Side-chain swaps in a nanobody directed at a DUF2262 domain-containing protein

An acidic protein poses a chemical problem for a binder, which must cover its nonpolar patches without stranding carboxylates or bringing negative charges together. The DUF2262 domain-containing protein from Microbacterium presented such a surface, with strands flanked by acidic loops. Structures and effects alike came from computation, not from experiment.

Target sequence: MEWAGEQISVTLSIDDDAAEGAETCEGSLARLRALLAEMPDVDARWRAFAAEELTDLANDWQEEDEDDDAPAPEPITRETFAERIRLSELSIAADGSATAYFDDGDLFFGHVILIDVQSDNRLANASIAG

Starting nanobody sequence: QVQLQESGGGLVQAGGSLRLSCAASGTIVSNHFMGWYRQAPGKQREWVAGIFKSGGTFYADFVKGRFTISRDNAKNTVFLQMNSLKPEDTAVYYCNRMYRYEELDKAPWGKGTQVTVSS

The two are predicted to dock like this:
């Protein structure tokens, strides 16, 4: 599906109260529609949140990787961080909570950046997976 | 009880290939973000590749198109096809669900499968 002008993959969980044998996704689909109705602001907010939480870690990882006598690399800023990452996968649970998985934009050596999104739109945590 | 059994490791010459398998029980691999990790002697465990519930794949930069993660949902098994192997790929390889980086030290790990690449 399209998200902020790019193609992404979305996984919608089956409703917890689905009739036996049914595979309805009313809760997760309603959540997806609500998120899409807030575009492009939702995408920008998620990227800004990841940048706020993880830019310092990205800079720490650049220092640990450096082996030579070259001058220190230019620091990663929150603005550069947010600009470089892109949503790739979105998993939405039956209760409306979600996990957003971002390509790292070469910030974390190909690791996945993830954000926990609560059912009430609060952004609870940003981390890397790996 | 969740159990993950790694296999397929061995001794191979540089440039060679191996296919690792991760057979799961007590869980369904297609319900999780699954991944492969590796640990060389004296180094920290590091992520190699992952496969999302959707089937989308992600790779650590050092893979550079040499490794391919896949799964067979009917067999509840995740695979890692390793081509163009280099001596620096020598490590014990583990499969697991994907964990947040800060939680790796507390994650349950199996015995893994040894991959040794000779020059």
């Amino acid at each position: 599906m399209e998200w902020a002008g790019e193609q992404i993959s979305v996984t919608l969980s089956i409703d917890d109260d689905a009739a036996e044998g049914a595979e309805t996704c009313e809760g997760s689909l309603a959540r997806l529609r609500a998120l899409l109705a807030e575009m492009p602001d939702v995408d920008a907010r998620w990227r800004a949140f990841a940048a706020e939480e993880l830019t310092d870690l990205a800079n720490d990882w650049q220092e640990e990787d450096e082996d030579d006598d070259a001058p220190a690399p230019e620091p990663i800023t929150r603005e550069t961080f947010a600009e470089r990452i892109r949503l790739s996968e979105l998993s939405i649970a039956a209760d409306g909570s979600a996990t957003a998985y971002f390509d790292d934009g070469d910030l974390f050596f190909g690791h996945v950046i993830l954000i926990d999104v609560q059912s009430d739109n609060r952004l609870a945590n940003a981390s890397i997976a790996g | 009880q969740v159990q993950l059994q790694e296999s397929g490791g061995g001794l191979v010459q540089a440039g060679g290939s191996l296919r690792l398998s991760c057979a799961a029980s007590g869980t369904i691999v297609s319900n999780h973000f699954m991944g492969w990790y590796r640990q060389a002697p004296g180094k920290q465990r590091e992520w190699v590749a992952g496969i999302f519930k959707s089937g989308g794949t992600f790779y650590a930069d050092f893979v550079k198109g040499r490794f391919t993660i896949s799964r067979d949902n009917a067999k509840n098994t995740v695979f890692l096809q390793m081509n163009s192997l280099k001596p620096e790929d020598t490590a014990v390889y583990y499969c697991n669900r994907m964990y947040r980086y800060e939680e790796l030290d507390k994650a349950p790990w199996g015995k893994g499968t040894q991959v040794t690449v000779s020059s």

Residues were numbered sequentially along each chain, not by an antibody scheme. All swaps were in the binder, and each candidate was built on and compared with the reference, the best design up to that point. At the start, binder CDR1 and CDR2 rested on the target's strands, framework W47 and D61 met a target loop, and CDR3 ran along the target's C-terminal residues.

Per the model, F58Y in CDR2 with R100S in CDR3 probably lowered affinity sharply. Binder F58 had lain against target S88, D103 and V112, while R100 had formed a salt bridge with target D116 and a hydrogen bond to S127. The candidate could not be placed reliably, and the effects of the added hydroxyl and the lost arginine could not be separated.

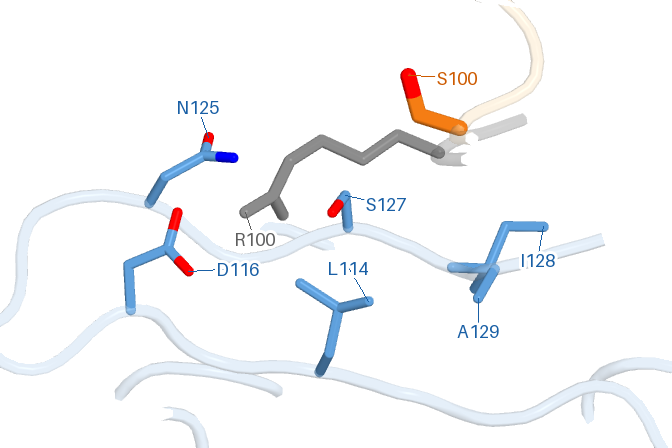
R100S near target L114, D116 and S127, with the old side chain gray, the new one orange and target residues blue. The close-ups each come from a single predicted structure, whose polar contacts are dashed; a bond that most other predictions lack is treated as absent in the text.

H32N in CDR1 likely made the nanobody a tighter binder than the reference in the prediction. Neither histidine nor the smaller asparagine touched the target consistently, so the contacts did not explain the gain. This candidate became the reference.

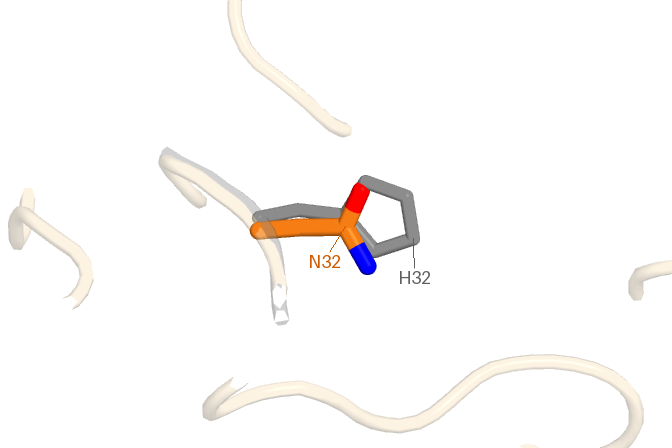
H32N, with no target residue close enough to draw.

Of the reference and the F52L candidate, the better predicted binder was the reference. In CDR2, F52 had packed against target E89, Y101 and V112. With leucine the nanobody shifted, bringing that position to target D60 and E64, and binder K53 and R100 lost their packing on target T11 and L114, respectively. In this background, the smaller side chain seemed unable to hold the original placement.

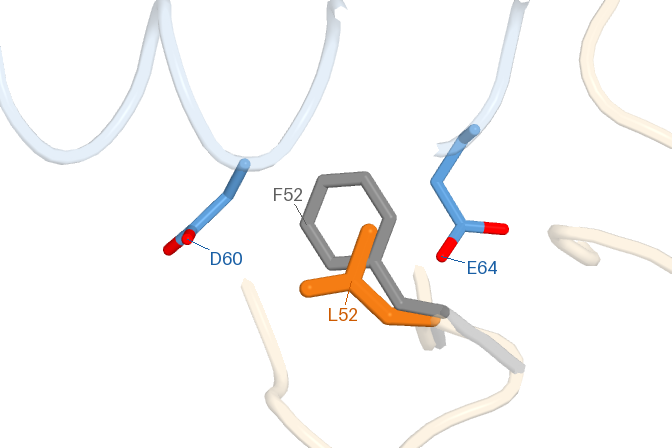
F52L with target D60 and E64.

The CDR2 pair G56R and Y59Q probably reduced affinity, according to the model. Binder G56 had only grazed target E89, and Y59 had grazed G110. The arginine formed a salt bridge with target D60, but in a different binding orientation, and the glutamine found no lasting partner. Pairing with one of the target's carboxylates was evidently not sufficient.

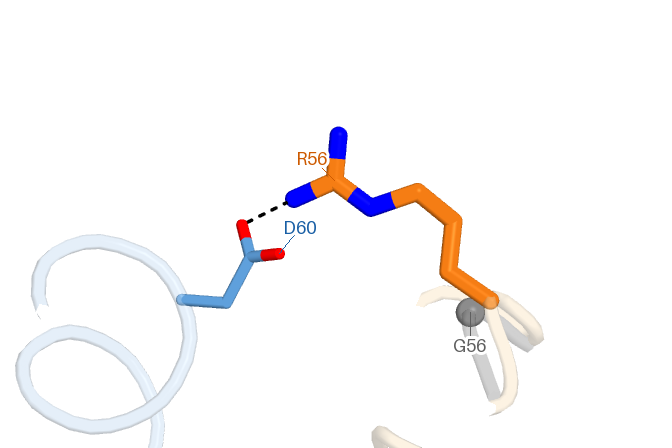
G56R with target D60.

F58Y alone was predicted to give a looser binder than the reference. The phenylalanine had rested on target S88 and V112, whereas the tyrosine met target L57 and I128 in another orientation. Since only a hydroxyl had been added, the original site may have lacked room or a hydrogen-bond partner for it.

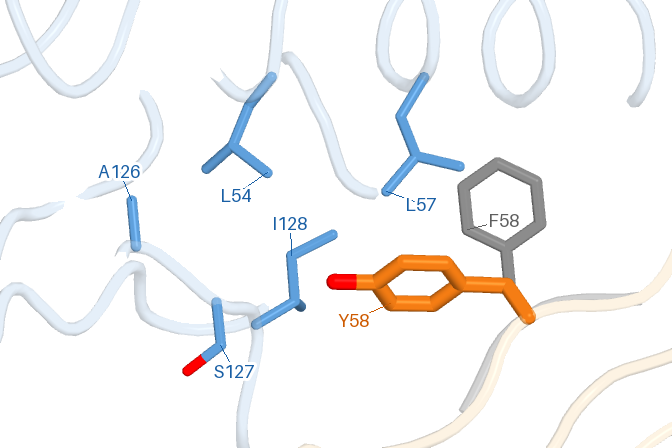
F58Y with target L57 and I128.

Between the reference and a candidate carrying G56Y in CDR2 and Y101L in CDR3, the prediction favored the reference by far. Binder Y101 had packed on target W61, in a helix, and on I128, with which it also shared a backbone hydrogen bond. No dependable complex emerged. Leucine offered no flat ring for that surface, although a bulky tyrosine replacing the glycine near target E89 could also have been responsible.

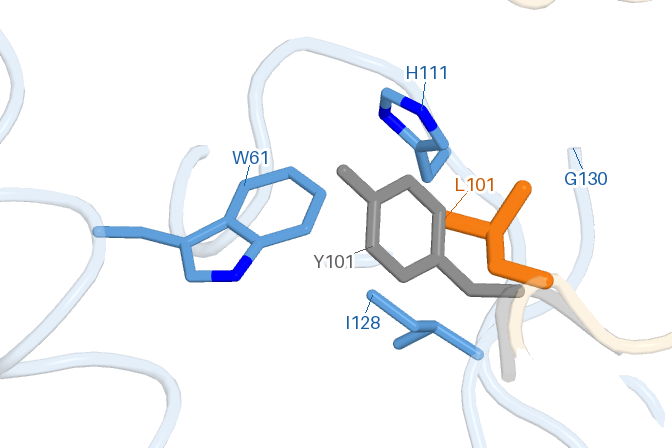
Y101L near target W61, H111, I128 and G130.

Per the model, Y59K in CDR2 with E102L in CDR3 probably left affinity about unchanged. Lysine brushed target G110 as tyrosine had, and leucine gave up the glutamate's marginal contact with target S127. Elsewhere gains, including a hydrogen bond from binder W47 to the target G110 backbone, came with lost packing on target V112 by F52 and on T11 by K53. Both swapped positions appeared peripheral, and the reference was kept.

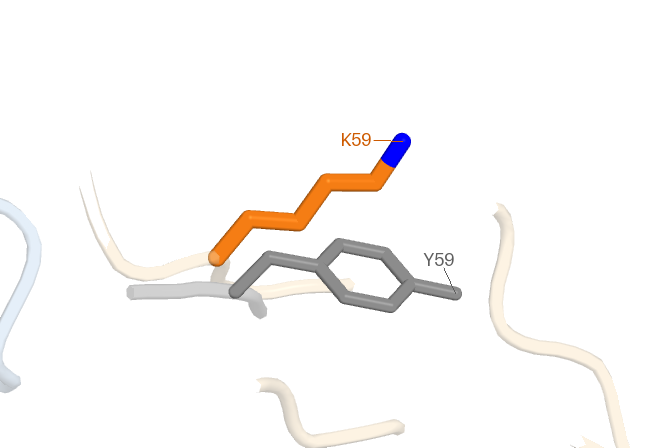
Y59K, with no target residue close enough to draw.

R100K likely made the nanobody a much looser binder in the model. The arginine had packed on target L114 while engaging D116 and S127, and with lysine no credible pose was found. Positive charge alone was therefore insufficient. The broad, flat guanidinium group may have provided packing and hydrogen bonding that a small ammonium group could not.

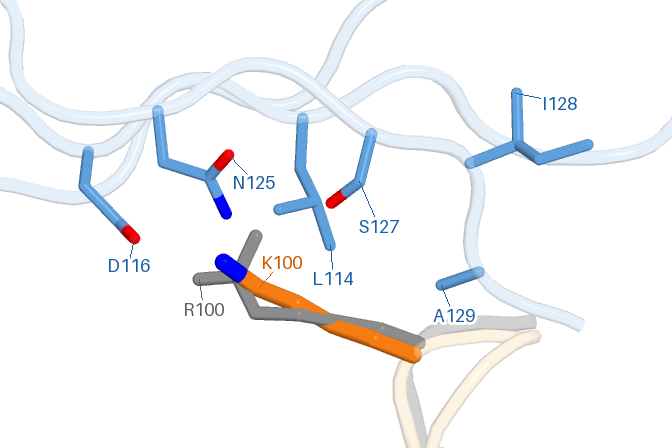
R100K near target L114, D116 and S127.

Of the reference and the candidate with F52E and the CDR3 swap L104V, the reference was by far the better predicted binder. The candidate had no well-defined placement. Binder L104 had hardly reached target G130, whereas F52 had covered target E89, Y101 and V112. A carboxylate beside E89 and a nonpolar patch was the more plausible cause, though it was not tested alone.

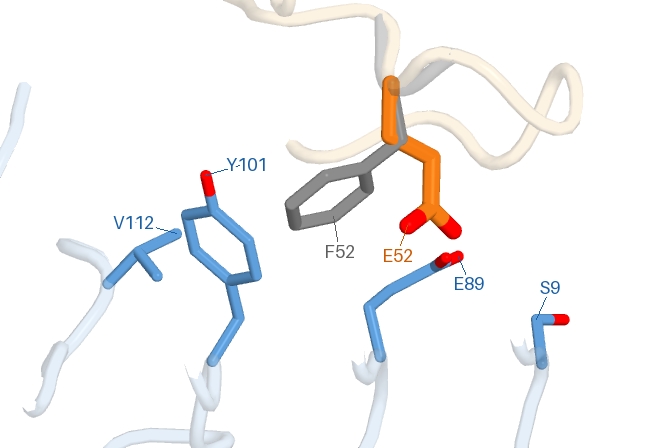
F52E near target E89, Y101 and V112.

According to the model, R100T with Y101W probably caused a large loss of affinity. No convincing complex was obtained. Threonine could not reproduce the arginine's salt bridge to target D116, and tryptophan may have been too large for the tyrosine's place against target W61 and I128. Either swap could have disturbed CDR3.

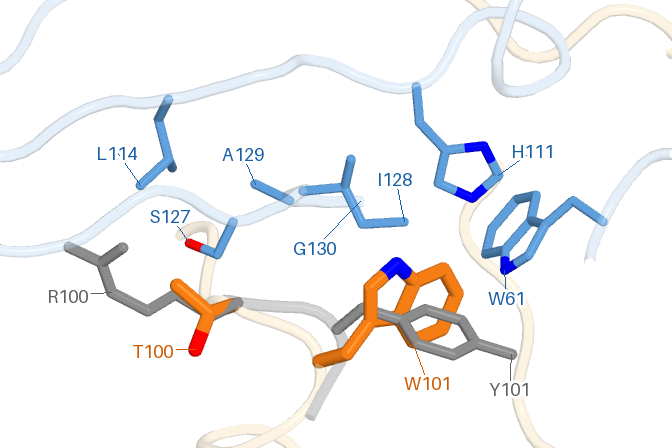
R100T and Y101W near target W61, L114, S127 and I128.

Y59S with R100S was predicted to give a far looser binder than the reference. Again the pose was unresolved. Binder position 59 lay at the edge of the site, by target G110, and had accepted lysine earlier. Suspicion thus fell mainly on the short serine at 100, which could hardly span target L114, D116 and S127.

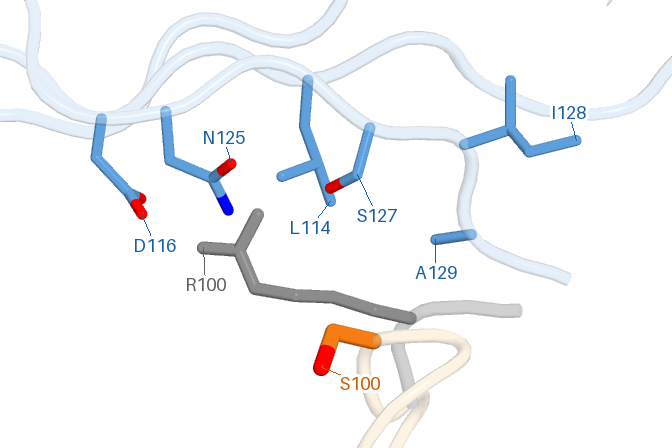
R100S near target L114, D116 and S127.

Between the reference and a candidate combining F52L with M98V in CDR3, the better predicted binder was the candidate. L52 stayed on target E89 and Y101, though not V112, and V98 packed on target A129 as methionine had. Binder W47 gained a hydrogen bond to the target G110 backbone, while K53 left target T11 and binder D61 approached the like-charged target D104. Because F52L alone had fared worse, M98V made the difference in the presence of leucine, perhaps because a compact, branched side chain seated CDR3 better. Both swaps were carried forward.

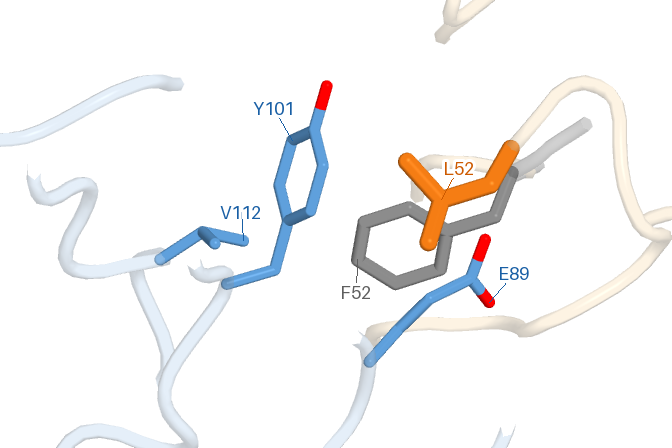
F52L with target E89, Y101 and V112.

Per the model, L52F with E103D in CDR3 probably lowered affinity. The restored phenylalanine touched target E89 and Y101 just as leucine had, and neither acid at binder position 103 made a persistent contact. Binder D61 even moved away from target D104, so the contacts offered no explanation for the decline.

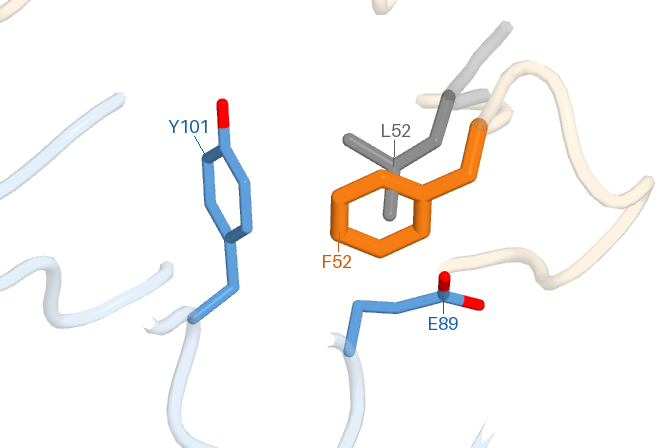
L52F with target E89 and Y101.

The CDR2 swaps S54T and F58L likely made a much looser binder, as modelled against the reference. The hydrogen bond from binder S54 to target E89 disappeared, and position 58 left target S88 and V112 for L57 and D60 as the nanobody reoriented. Either threonine's extra methyl or the missing ring could have unseated the loop.

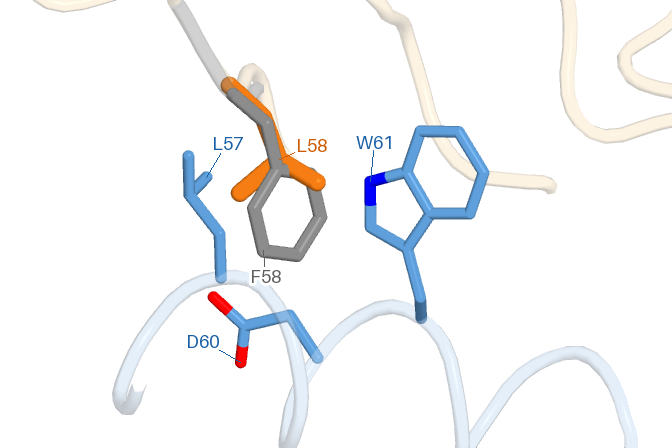
F58L with target L57, D60 and W61.

Of the reference and the candidate with S54G and Y101F, neither was the better predicted binder. Glycine reached target E89 through its backbone, replacing the serine's hydrogen bond. F101 kept the packing on target W61 and I128 and the backbone bond to I128, and also touched target H111 and G130. Both hydroxyls thus appeared dispensable, but the reference was retained.

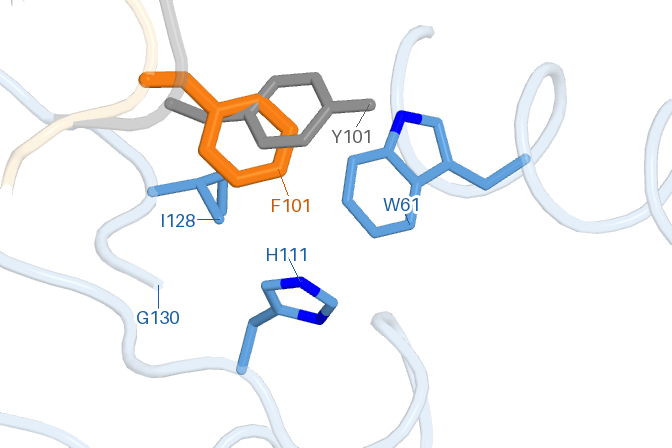
Y101F with target W61, H111, I128 and G130.

N31S in CDR1 with R100Y probably boosted affinity, according to the model. Binder position 31 had no stable contact before or after. Y100 packed on target S127, giving up the arginine's salt bridge to D116 and its packing on L114. Meanwhile binder N32 gained a hydrogen bond to target Y101, F58 packed on that same tyrosine, and F33 reached target V112. The salt bridge was thus not essential here, and a large, flat side chain with a polar tip may have been what mattered. Neither swap was tested alone, and both entered the reference.

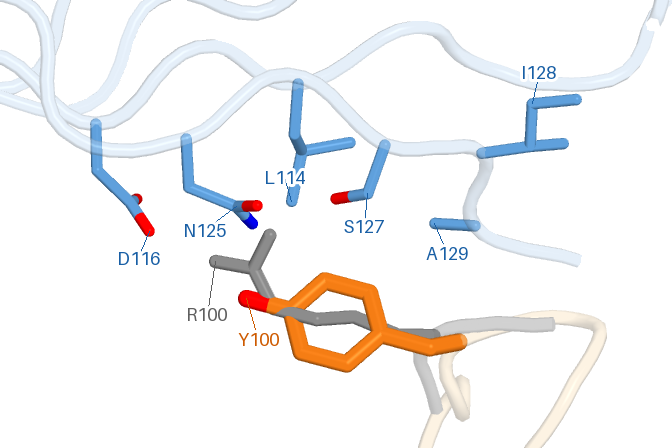
R100Y near target L114, D116 and S127.

L52G with Y100F was predicted to make the nanobody far looser than the reference. No trustworthy pose remained. Glycine removed the side chain that had covered target E89 and Y101, and phenylalanine removed the hydroxyl from the ring lying on target S127. The candidate did not show which loss mattered more.

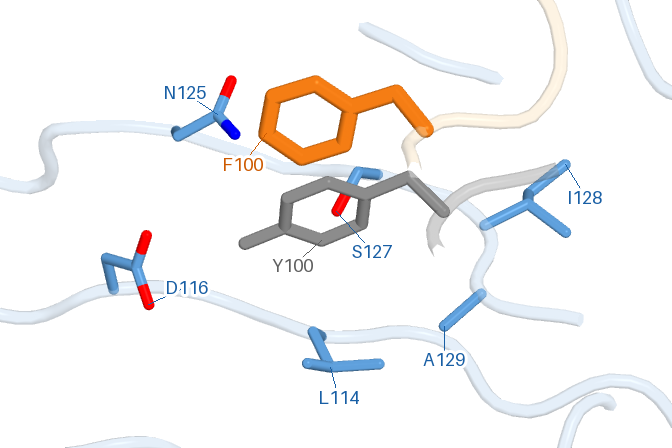
Y100F near target L114, D116 and S127.

Between the reference and a candidate with F58L and Y100L, the reference was the better predicted binder by a wide margin. L58 kept target V112 but lost S88 and Y101, while L100 only skimmed target L114 and S127 to A129. The nanobody shifted, breaking the hydrogen bond from binder N32 to target Y101 and lifting binder F33 off target V112. The leucines apparently could not replace the broad contact of the two rings.

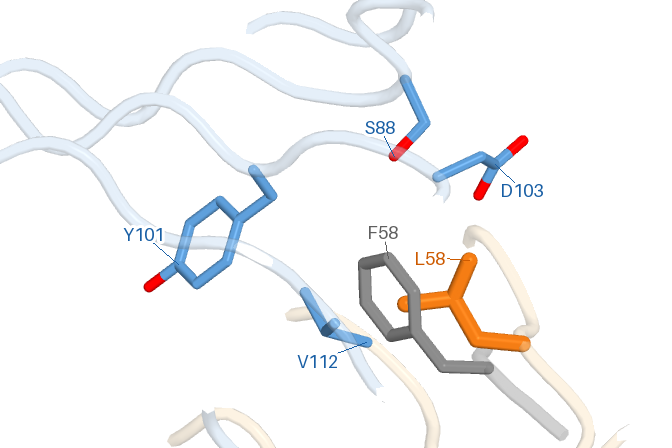
F58L with target S88, Y101, D103 and V112.

The best design overall carried N31S, H32N, F52L, M98V and R100Y. It was predicted to bind far better than the starting nanobody, although its modelled interface was only moderately confident.

Final nanobody sequence: QVQLQESGGGLVQAGGSLRLSCAASGTIVSSNFMGWYRQAPGKQREWVAGILKSGGTFYADFVKGRFTISRDNAKNTVFLQMNSLKPEDTAVYYCNRVYYYEELDKAPWGKGTQVTVSS

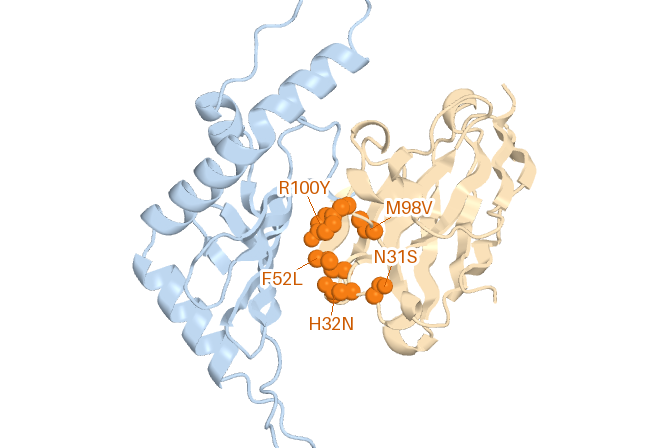
The final complex, with the target pale blue, the binder pale orange and side chains differing from the start as orange spheres.

The predictions favored nonpolar cover over target Y101 and V112, supplied by binder F33, phenylalanine at 58, and leucine at 52 when paired with valine at 98. Asparagine suited binder position 32, and serine or glycine at 54 could hydrogen-bond to target E89. Along the target's C-terminal residues, they favored backbone bonds from binder positions 99 and 101, tyrosine or phenylalanine at 101 against target W61 and I128, and a large, flat, polar-tipped residue at 100, with tyrosine in the best design. Framework Y37, W47 and D61 completed the interface but were never varied.

The predictions disfavored lysine at binder position 100 and tyrosine at 58. On the weaker evidence of paired swaps, they also argued against short or aliphatic residues at 100, leucine at 58, glutamate or glycine at 52, bulky residues at 56, and leucine or tryptophan at 101. Despite its acidity, this target appeared to reward well-fitted packing and backbone pairing more than positive charge alone.